The target was a bacterial cyclophilin-like domain-containing protein: MIVTVNGHDLELELADNRSAQALVDLVGTEGLTLTMEDYGGFEKVGLLPQRLHADDEQITTGPGDVILYQGDKLAIYDGTNSWSFTRLGRITGVGEQELRQVLGPGDISATLRRSGTEG

The starting binder was a nanobody, numbered sequentially rather than by an antibody scheme: QVQLVETGGGLVQPGGSLRLSCTASGFTLRLPITTWYRQAPGKQRELVAVIGGGDGRTNYTDSVRGRFTISRDNTKNMVYLQMNSLKPEDTAVYYCNVYHDDSWGQGTQVTVSS

Co-folded model of the target and the binder:
């Protein structure tokens, strides 16, 4: 899956679970754009247009983790937190400093789209 | 259920200092992101400072950067906000919260007045 933020395309490697599949289905062939709020410089969090299946567990996040929070929020992490989340995937192919620069300070608009390999 | 208790507020002159304390009943503050917010009368609650869940990384809103310091004492299960060089615009009720929790304590009043 591709996540576009601030004009940069980031590869999201999806988790092998029901919730990640539900995200793929939600994104569809048309893609999905989210307004995402910055939370103290540790994550960007946005409300999904519908609730997804959640299978929450205690997770410690790091930069690049993408999680589902409370079934209806998607978060891209740029820091460490320990909370009850469902894993959706991880941003790959960039280092932590590059990711932090791409996400930048403040709120963002993120566009999710299927990559060619997902169909 | 998380219950948070804020203490340490009071009346202080401009340029003065206060240390606010946040403690939780029934769980440890060392693992989640913990945040101080404040709310002045007639205004929305705003983020002041945040401390990371395991890495100790901190961040601040611009208006308090360099004056306020958030810290954690895991042996006492406490998160603190050290407030230096206080200004009248810092007058507010201060609240601590853990990662987007909907439960709020009563807060602690900080009044900066000559």
């Amino acid at each position: 899956m591709i996540v576009t933020v601030n004009g940069h395309d980031l590869e999201l490697e999806l988790a092998d679970n029901r919730s990640a599949q539900a995200l793929v289905d939600l994104v569809g062939t048309e893609g999905l754009t989210l307004t995402m709020e910055d939370y103290g410089g540790f994550e960007k969090v946005g409300l999904l247009p519908q609730r997804l299946h959640a299978d929450d567990e205690q997770i410690t996040t790091g930069p690049g983790d993408v999680i589902l929070y409370q079934g209806d929020k998607l978060a891209i992490y740029d820091g460490t937190n320990s909370w009850s989340f469902t894993r959706l995937g991880r941003i790959t192919g960039v280092g932590e400093q590059e990711l932090r620069q791409v996400l930048g300070p403040g709120d963002i608009s993120a566009t999710l789209r299927r990559s060619g390999t997902e169909g | 259920q998380v219950q948070l208790v804020e203490t340490g507020g009071g009346l202080v002159q401009p340029g003065g200092s206060l240390r606010l304390s946040c403690t939780a009943s029934g769980f440890t503050l060392r693992l989640p992101i913990t945040t101080w917010y404040r709310q002045a009368p007639g205004k929305q609650r705003e983020l002041v400072a945040v401390i990371g869940g395991g890495d100790g990384r901190t961040n601040y809103t611009d208006s308090v950067r360099g004056r306020f310091t958030i810290s954690r004492d895991n042996t006492k299960n406490m998160v603190y906000l050290q407030m230096n060089s206080l200004k009248p615009e810092d007058t507010a009720v201060y609240y601590c919260n853990v990662y987007h929790d909907d439960s709020w304590g009563q807060g602690t009043q900080v009044t900066v007045s000559s």

The site lay on target strands bearing Tyr39, Phe42, Glu43, Val45, Tyr69, Tyr77, Ser82, Trp83 and Phe85, together with the loops Gly40–Gly41 and Asp78–Asn81 and the helical Arg100. The nanobody's CDR1 ran alongside Asn81 to Trp83 and reached Tyr39 and Phe42. Its CDR2 met the loops, while its CDR3 lay among the aromatic rings around Glu43. All structures and changes in binding described here were computed, and none was measured at the bench. Each trial mutated the current lead and was compared with it.

## Trial 1: D55T and H100N

Together, D55T and H100N sharply reduced predicted binding. In the starting binder, Asp55 of CDR2 hydrogen-bonded to the target's Thr80, and His100 of CDR3 lay against Tyr39 and Tyr69 while bonding to Glu43. The variant could not be placed reliably on the target, so its contacts were unknown and neither mutation could be singled out.

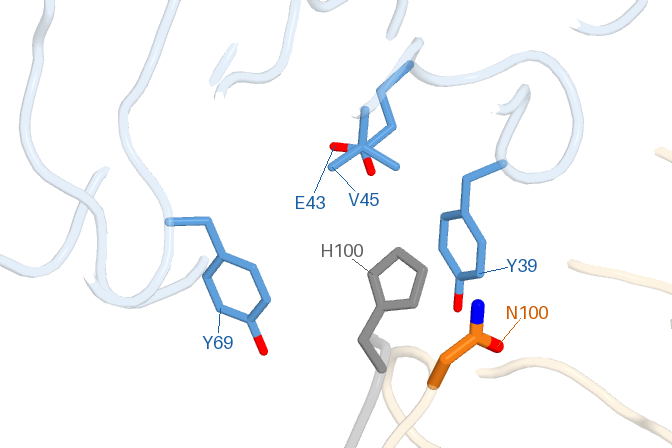
H100N, laid onto the starting pose, near target Tyr39, Glu43, Val45 and Tyr69, with the old side chain gray, the new one orange and target residues blue. Only one of the repeated predictions is pictured each time, with dashes for its possible hydrogen bonds; only those that persist from model to model count as bonds in the text.

## Trial 2: L31G and D101T

The combination of L31G and D101T gave a better predicted binder, which became the current lead. In CDR1, Gly31 kept the main-chain hydrogen bond that Leu31 had made with the target's Ser82, a bond that needs no side chain. In CDR3, Asp101 had lacked a steady partner, whereas Thr101 rested against the target's Trp83. An uncharged side chain may suit that ring better, although the two mutations were not tested apart.

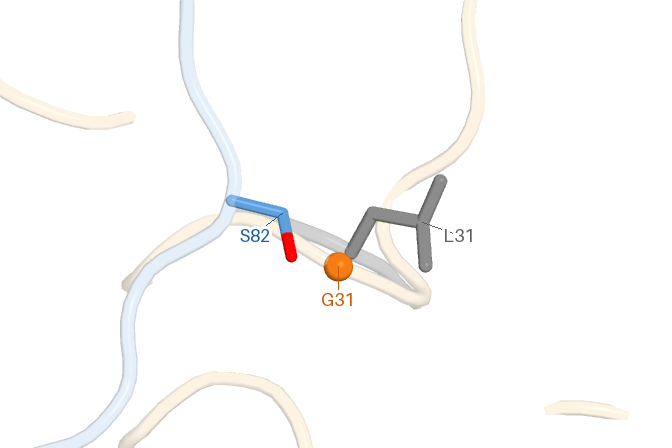
L31G beside the target's Ser82.

## Trial 3: T35I

With T35I, computed binding went down. The hydroxyl of the binder's Thr35 had hydrogen-bonded to the target's Tyr39, and isoleucine could offer only nonpolar contact. Binder residues Asn59 and Thr101 also lost their packing against Gly40 and Trp83, respectively. A small polar group appeared to fit here better than added hydrocarbon.

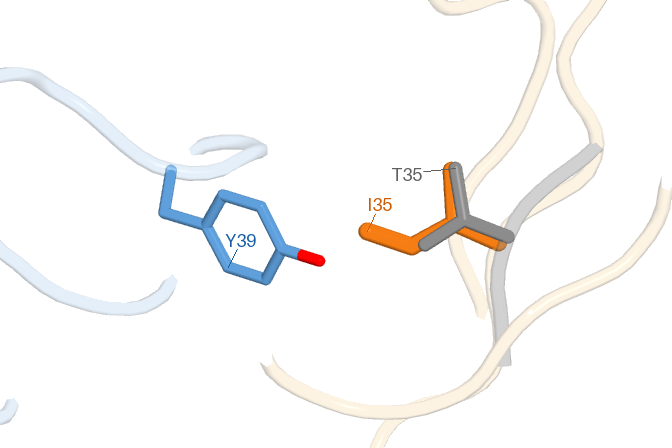
T35I next to the target's Tyr39.

## Trial 4: G31T

G31T made the nanobody less likely to bind, by the model. Thr31 only grazed the target's Ser82, without glycine's main-chain bond, and the same packing by the binder's Asn59 and Thr101 disappeared. Since leucine had supported the bond, size alone was an unlikely cause. Threonine's branching close to the backbone may have disturbed the loop.

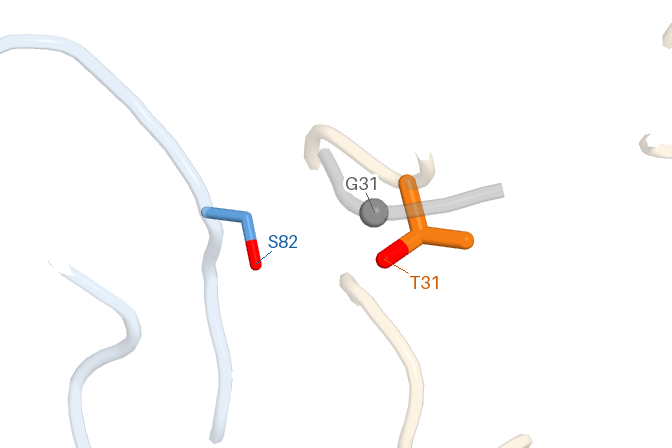
G31T and the target's Ser82.

## Trial 5: R30I and G54L

Predicted binding was essentially unchanged by R30I with G54L, and the current lead was retained. Binder position 30 had no stable contact as either arginine or isoleucine. Gly54 had brushed the target's Thr80, and Leu54 merely brushed Thr60 as well. Both positions seemed too peripheral for a hydrophobic side chain to gain much.

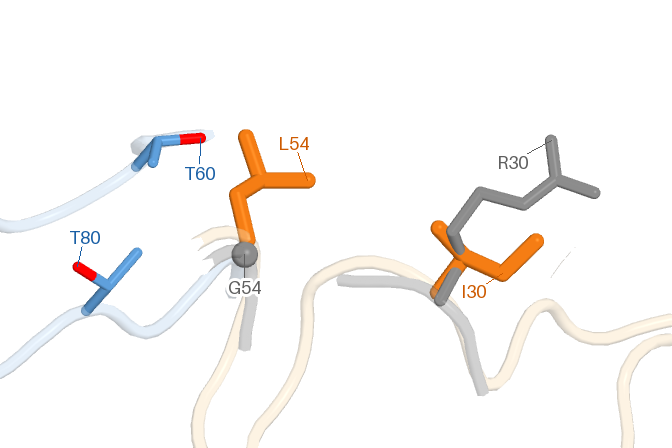
G54L and R30I, shown with target Thr60 and Thr80.

## Trial 6: G31D and H100Y

Pairing G31D with H100Y produced a far poorer predicted binder. The binder's Asp31, like threonine before it, lost the main-chain bond to Ser82, only skimming that target residue and Asn81. Tyr100 lay against the target's Tyr39, Val45 and Tyr69 and bonded to Tyr39 through its backbone, but gave up histidine's bond to Glu43. Either loss might have contributed.

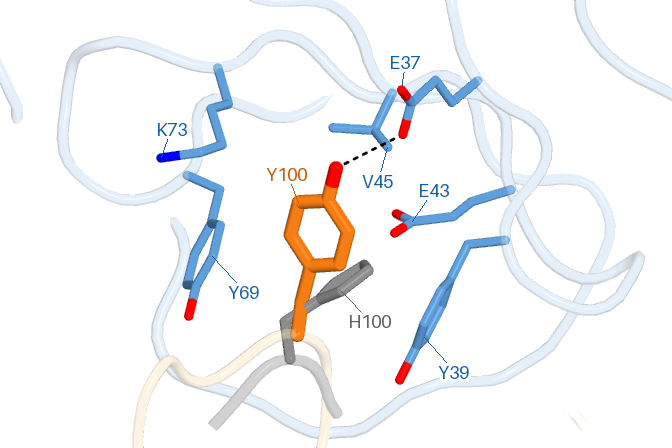
H100Y among target residues including Tyr39, Glu43, Val45 and Tyr69.

## Trial 7: G52R

Computed binding fell steeply with G52R. The binder's Gly52 had scarcely met the target's Phe42 and Thr80, whereas arginine pressed against both and Gly79 and formed a salt bridge with Asp78. However, it also brought positive charge near the target's Arg100. In the binder, Gly53 exchanged its backbone-to-backbone bond with Thr80 for a different hydrogen bond, and Asp55 let go of Thr80. Crowding and repulsion probably outweighed the salt bridge.

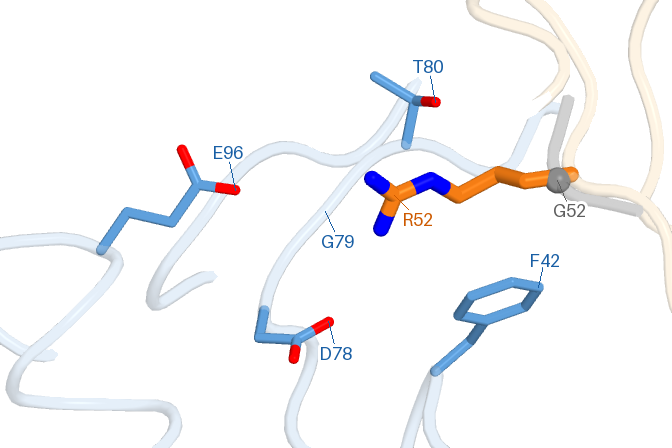
G52R with target Phe42, Asp78, Gly79 and Thr80.

## Trial 8: I33M and D55S

The mutations I33M and D55S reduced predicted binding. In CDR1, Met33 reproduced isoleucine's packing against the target's Tyr39, Phe42 and Asn81, along with its backbone bond to Asn81. Ser55 lost aspartate's hold on Thr80. That was the visible change, but a looser fit of the flexible methionine could also have been responsible.

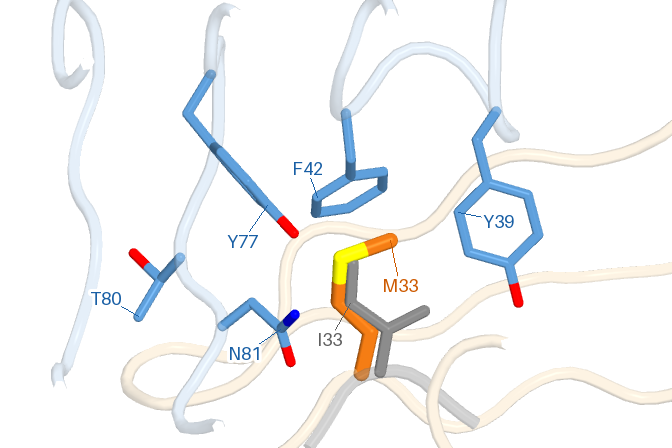
I33M amid target Tyr39, Phe42 and Asn81.

## Trial 9: F27I

F27I improved predicted binding and was carried forward into the current lead. The binder's Phe27, in CDR1, had made no lasting contact, but Ile27 settled against the target's Trp83, which already touched binder residues Pro32 and Thr101. The compact aliphatic side chain probably fitted beside the indole ring more readily, enough to offset Asn59's lost packing against the target's Gly40.

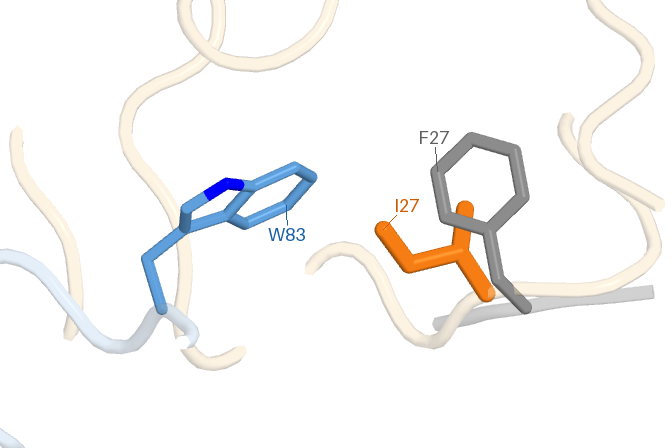
F27I beside the target's Trp83.

## Trial 10: I33Q and G54L

A variant carrying I33Q and G54L was much less likely to bind, by the model. It yielded no trustworthy pose from which to read contacts. Because G54L had been tolerated in trial 5, suspicion fell on binder position 33, where a polar amide replaced the hydrocarbon lying against the target's Tyr39 and Phe42.

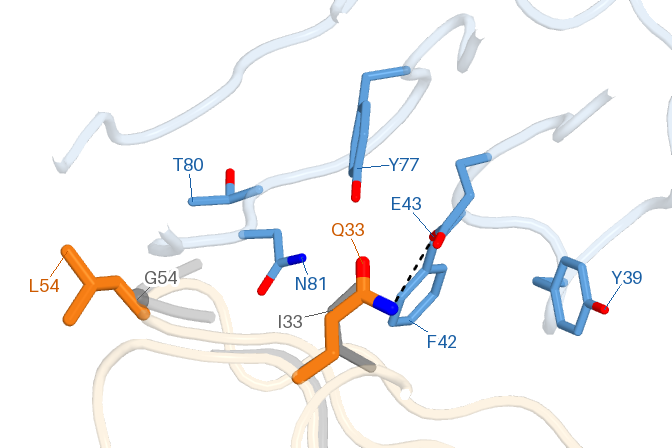
I33Q and G54L, with target residues including Tyr39, Phe42, Thr80 and Asn81.

## Trial 11: D55N and H100I

D55N with H100I left computed binding about the same, and neither was kept. The binder's Asn55 lost aspartate's bond to Thr80, while Ile100 stayed against Tyr39 but could not bond to Glu43. Meanwhile Tyr37, in the nanobody framework, gained a hydrogen bond to the target's Tyr39, perhaps in compensation. Neither lost bond appeared indispensable, which cautioned against blaming them alone for earlier declines.

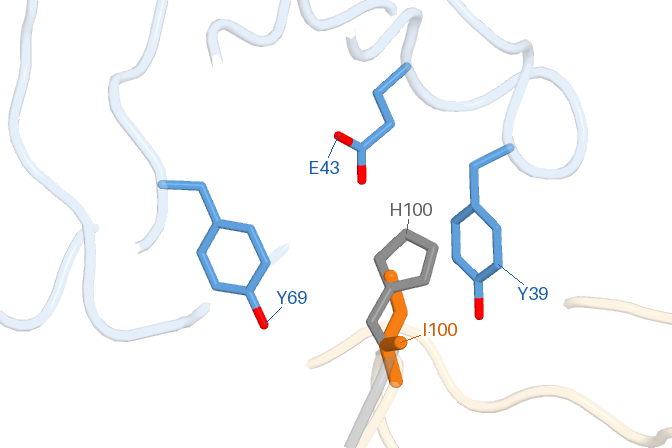
H100I near target Tyr39, Glu43 and Tyr69.

## Trial 12: Y99P

Y99P caused a large drop in predicted binding. The binder's Tyr99 had nestled among the target's Tyr39, Tyr69, Asn81, Trp83 and Phe85 and hydrogen-bonded to Glu43 and Tyr77. Proline kept none of this. Neighbouring His100 gained bonds to Tyr69 and Tyr77, but it and the binder's Ile33 and Thr35 all lost their contacts with Tyr39. A short, rigid residue unable to donate a hydrogen bond seemed ill suited to this pocket.

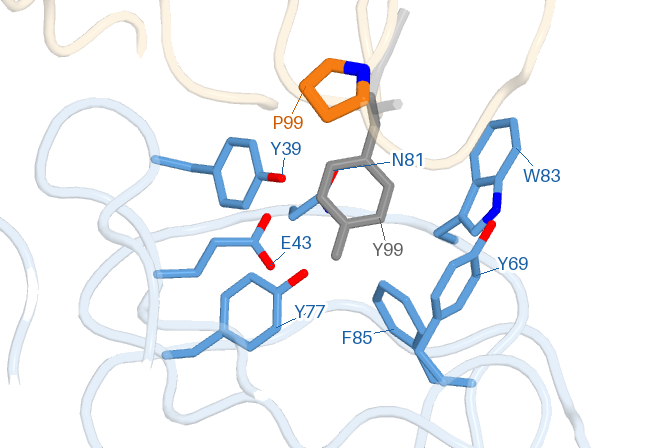
Y99P with target Glu43 and the surrounding Tyr39, Tyr69, Tyr77, Trp83 and Phe85.

## Trial 13: I33V and V50L

The nanobody became a much poorer predicted binder with I33V and V50L. Its Val33 kept all of isoleucine's partners, and Leu50 in CDR2 added the target's Tyr39 to valine's contacts with Gly40 and Phe42. These contacts did not explain the decline. Valine, a carbon short of isoleucine, may have filled its space less well, but the pairing left this uncertain.

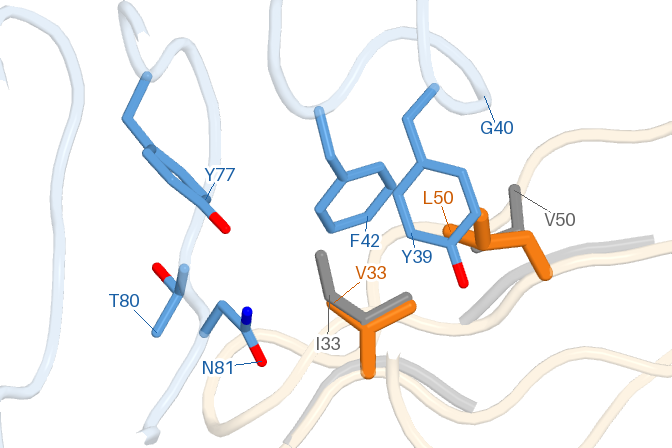
I33V and V50L against target Tyr39, Gly40, Phe42 and Asn81.

## Trial 14: R57Y

After R57Y, computed binding went down markedly. The binder's Arg57 had lain against the target's Phe42 and hydrogen-bonded to the backbones of Gly41 and Asp78. Tyrosine preserved only the Phe42 contact, and the binder's Asp55 lost its bond to Thr80. Arginine's ability to bridge the two loops apparently mattered more than any repulsion from the target's nearby Arg100.

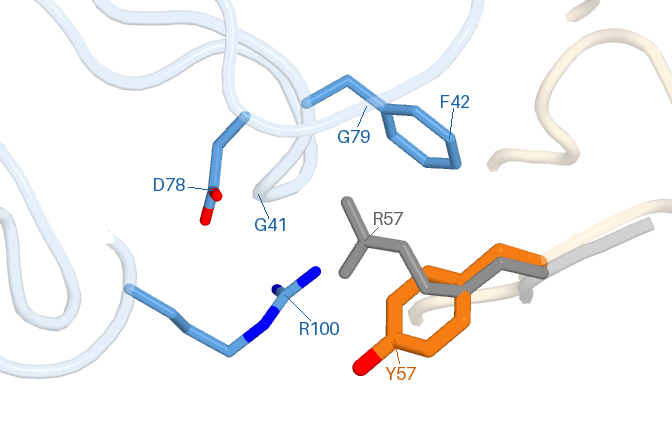
R57Y near target Gly41, Phe42, Asp78 and Arg100.

## Trial 15: I33A and G54L

Predicted binding was greatly reduced by I33A with G54L, and the model settled on no dependable complex. Alanine removed most of the binder side chain that had touched the target's Tyr39, Phe42 and Asn81. As in trial 10, position 33 was the likelier cause, this time through loss of bulk rather than added polarity.

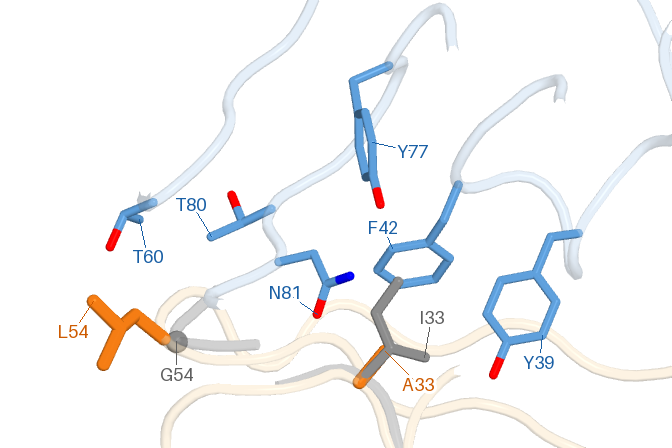
I33A and G54L, with target Tyr39, Phe42, Thr60, Thr80 and Asn81.

## Trial 16: P32M and T35Y

By the model, P32M and T35Y made binding far less likely. The binder's Met32 touched the target's Trp83, as proline had. Tyr35 gained a bond to Glu43 and leaned on Tyr39, but lost threonine's bond to that residue. Elsewhere the binder's Ile33 parted from Tyr39, Asp55 lost its bond to Thr80, and Arg57 its bond to Gly41. The larger ring may have displaced its neighbours, or removing proline may have loosened CDR1.

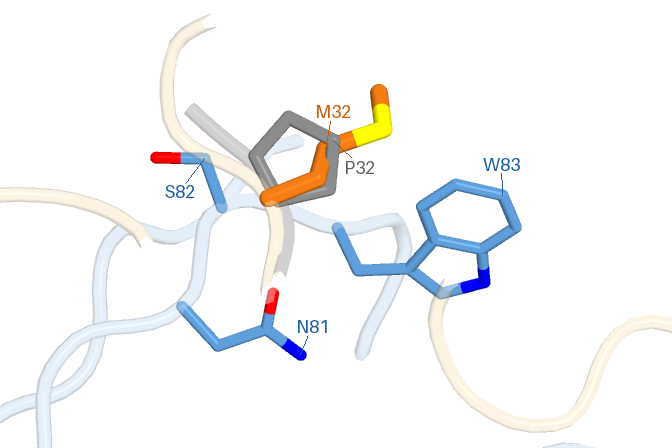
P32M alongside target Asn81, Ser82 and Trp83.

## Trial 17: I27L and G53A

Introducing I27L and G53A lowered computed binding severely. The binder's Leu27 still met the target's Trp83. Ala53 kept glycine's main-chain bond to Thr80 and added packing against Thr80 and Asn81, while neighbouring Asp55 lost its bond to Thr80. Such modest changes did not readily account for the result. Even a methyl group may have strained CDR2, though leucine's different shape could not be excluded.

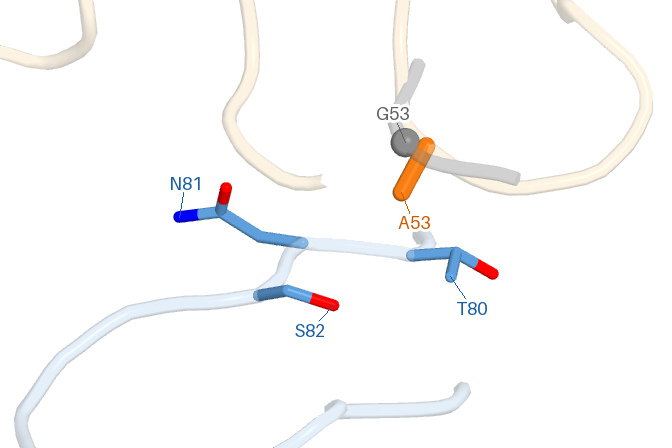
G53A beside target Thr80, Asn81 and Ser82.

## Trial 18: V50L and Y99R

With V50L and Y99R, predicted binding improved, and this variant became the current lead. The binder's Leu50 again added the target's Tyr39 to its contacts with Gly40 and Phe42. Arg99 gave up most of tyrosine's aromatic contacts but stayed against Tyr39 and formed a salt bridge with Glu43. The binder's His100 moved from Tyr39 to Tyr69 and bonded to Asn81, and its Tyr37 bonded to Tyr39, while Asp55 released Thr80 and Val98 left Trp83.

Charge pairing with Glu43 was a plausible source of the gain, although neither mutation was tested alone. The presence of Leu50 here also suggested that I33V had been the liability in trial 13.

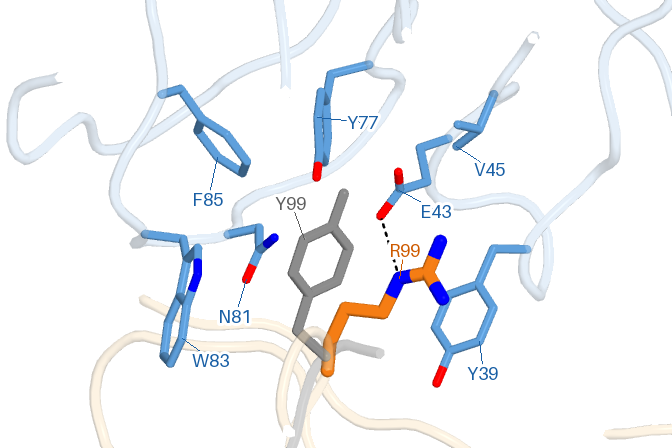
Y99R with target residues including Tyr39, Glu43, Tyr77 and Trp83.

## What the predictions favored

The best design overall carried F27I, L31G, V50L, Y99R and D101T. It had a confidently modelled interface and was a far better predicted binder than the starting nanobody.

Its sequence was: QVQLVETGGGLVQPGGSLRLSCTASGITLRGPITTWYRQAPGKQRELVALIGGGDGRTNYTDSVRGRFTISRDNTKNMVYLQMNSLKPEDTAVYYCNVRHTDSWGQGTQVTVSS

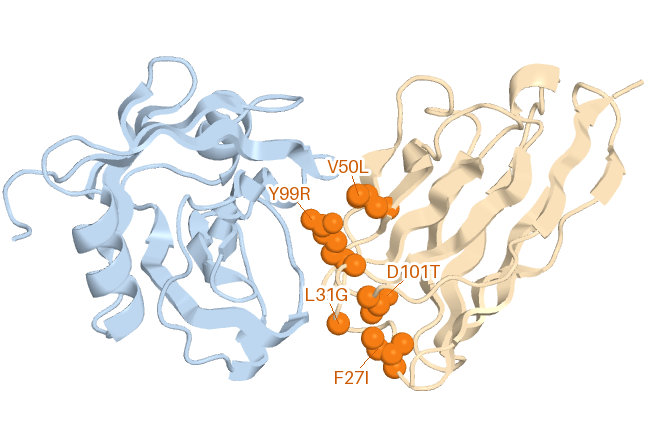
The final complex, with the target pale blue, the binder pale orange and the side chains that differed from the start as orange spheres.

The predictions favored a close nonpolar fit over the target's Tyr39 and Phe42, supplied by the binder's Ile33 and Leu50, with hydrogen bonds to Tyr39 from Thr35 and Tyr37. Every variant that replaced Ile33 fared worse, although each carried a second mutation. Around the target's Trp83, the model preferred compact, uncharged binder residues: Ile27, Pro32 and Thr101. Binder position 99 needed a long side chain able to bond to Glu43, either tyrosine or, in the best design, arginine. There the binder's His100 covered the target's Tyr69, Trp83 and Phe85.

Backbone recognition carried the rest of the modelled interface. The binder's Gly31 and Gly53 paired with the main chain of Ser82 and Thr80, its Arg57 bonded to that of Gly41 and Asp78, and its Asn59 to that of Gly40. Binder positions 30, 54 and 55 appeared more forgiving. The predictions argued against threonine or aspartate at 31, larger side chains at 35, arginine at 52, tyrosine at 57 and proline at 99, and suggested caution in enlarging Gly53. Added contacts seldom helped predicted binding when they came at the cost of this existing fit.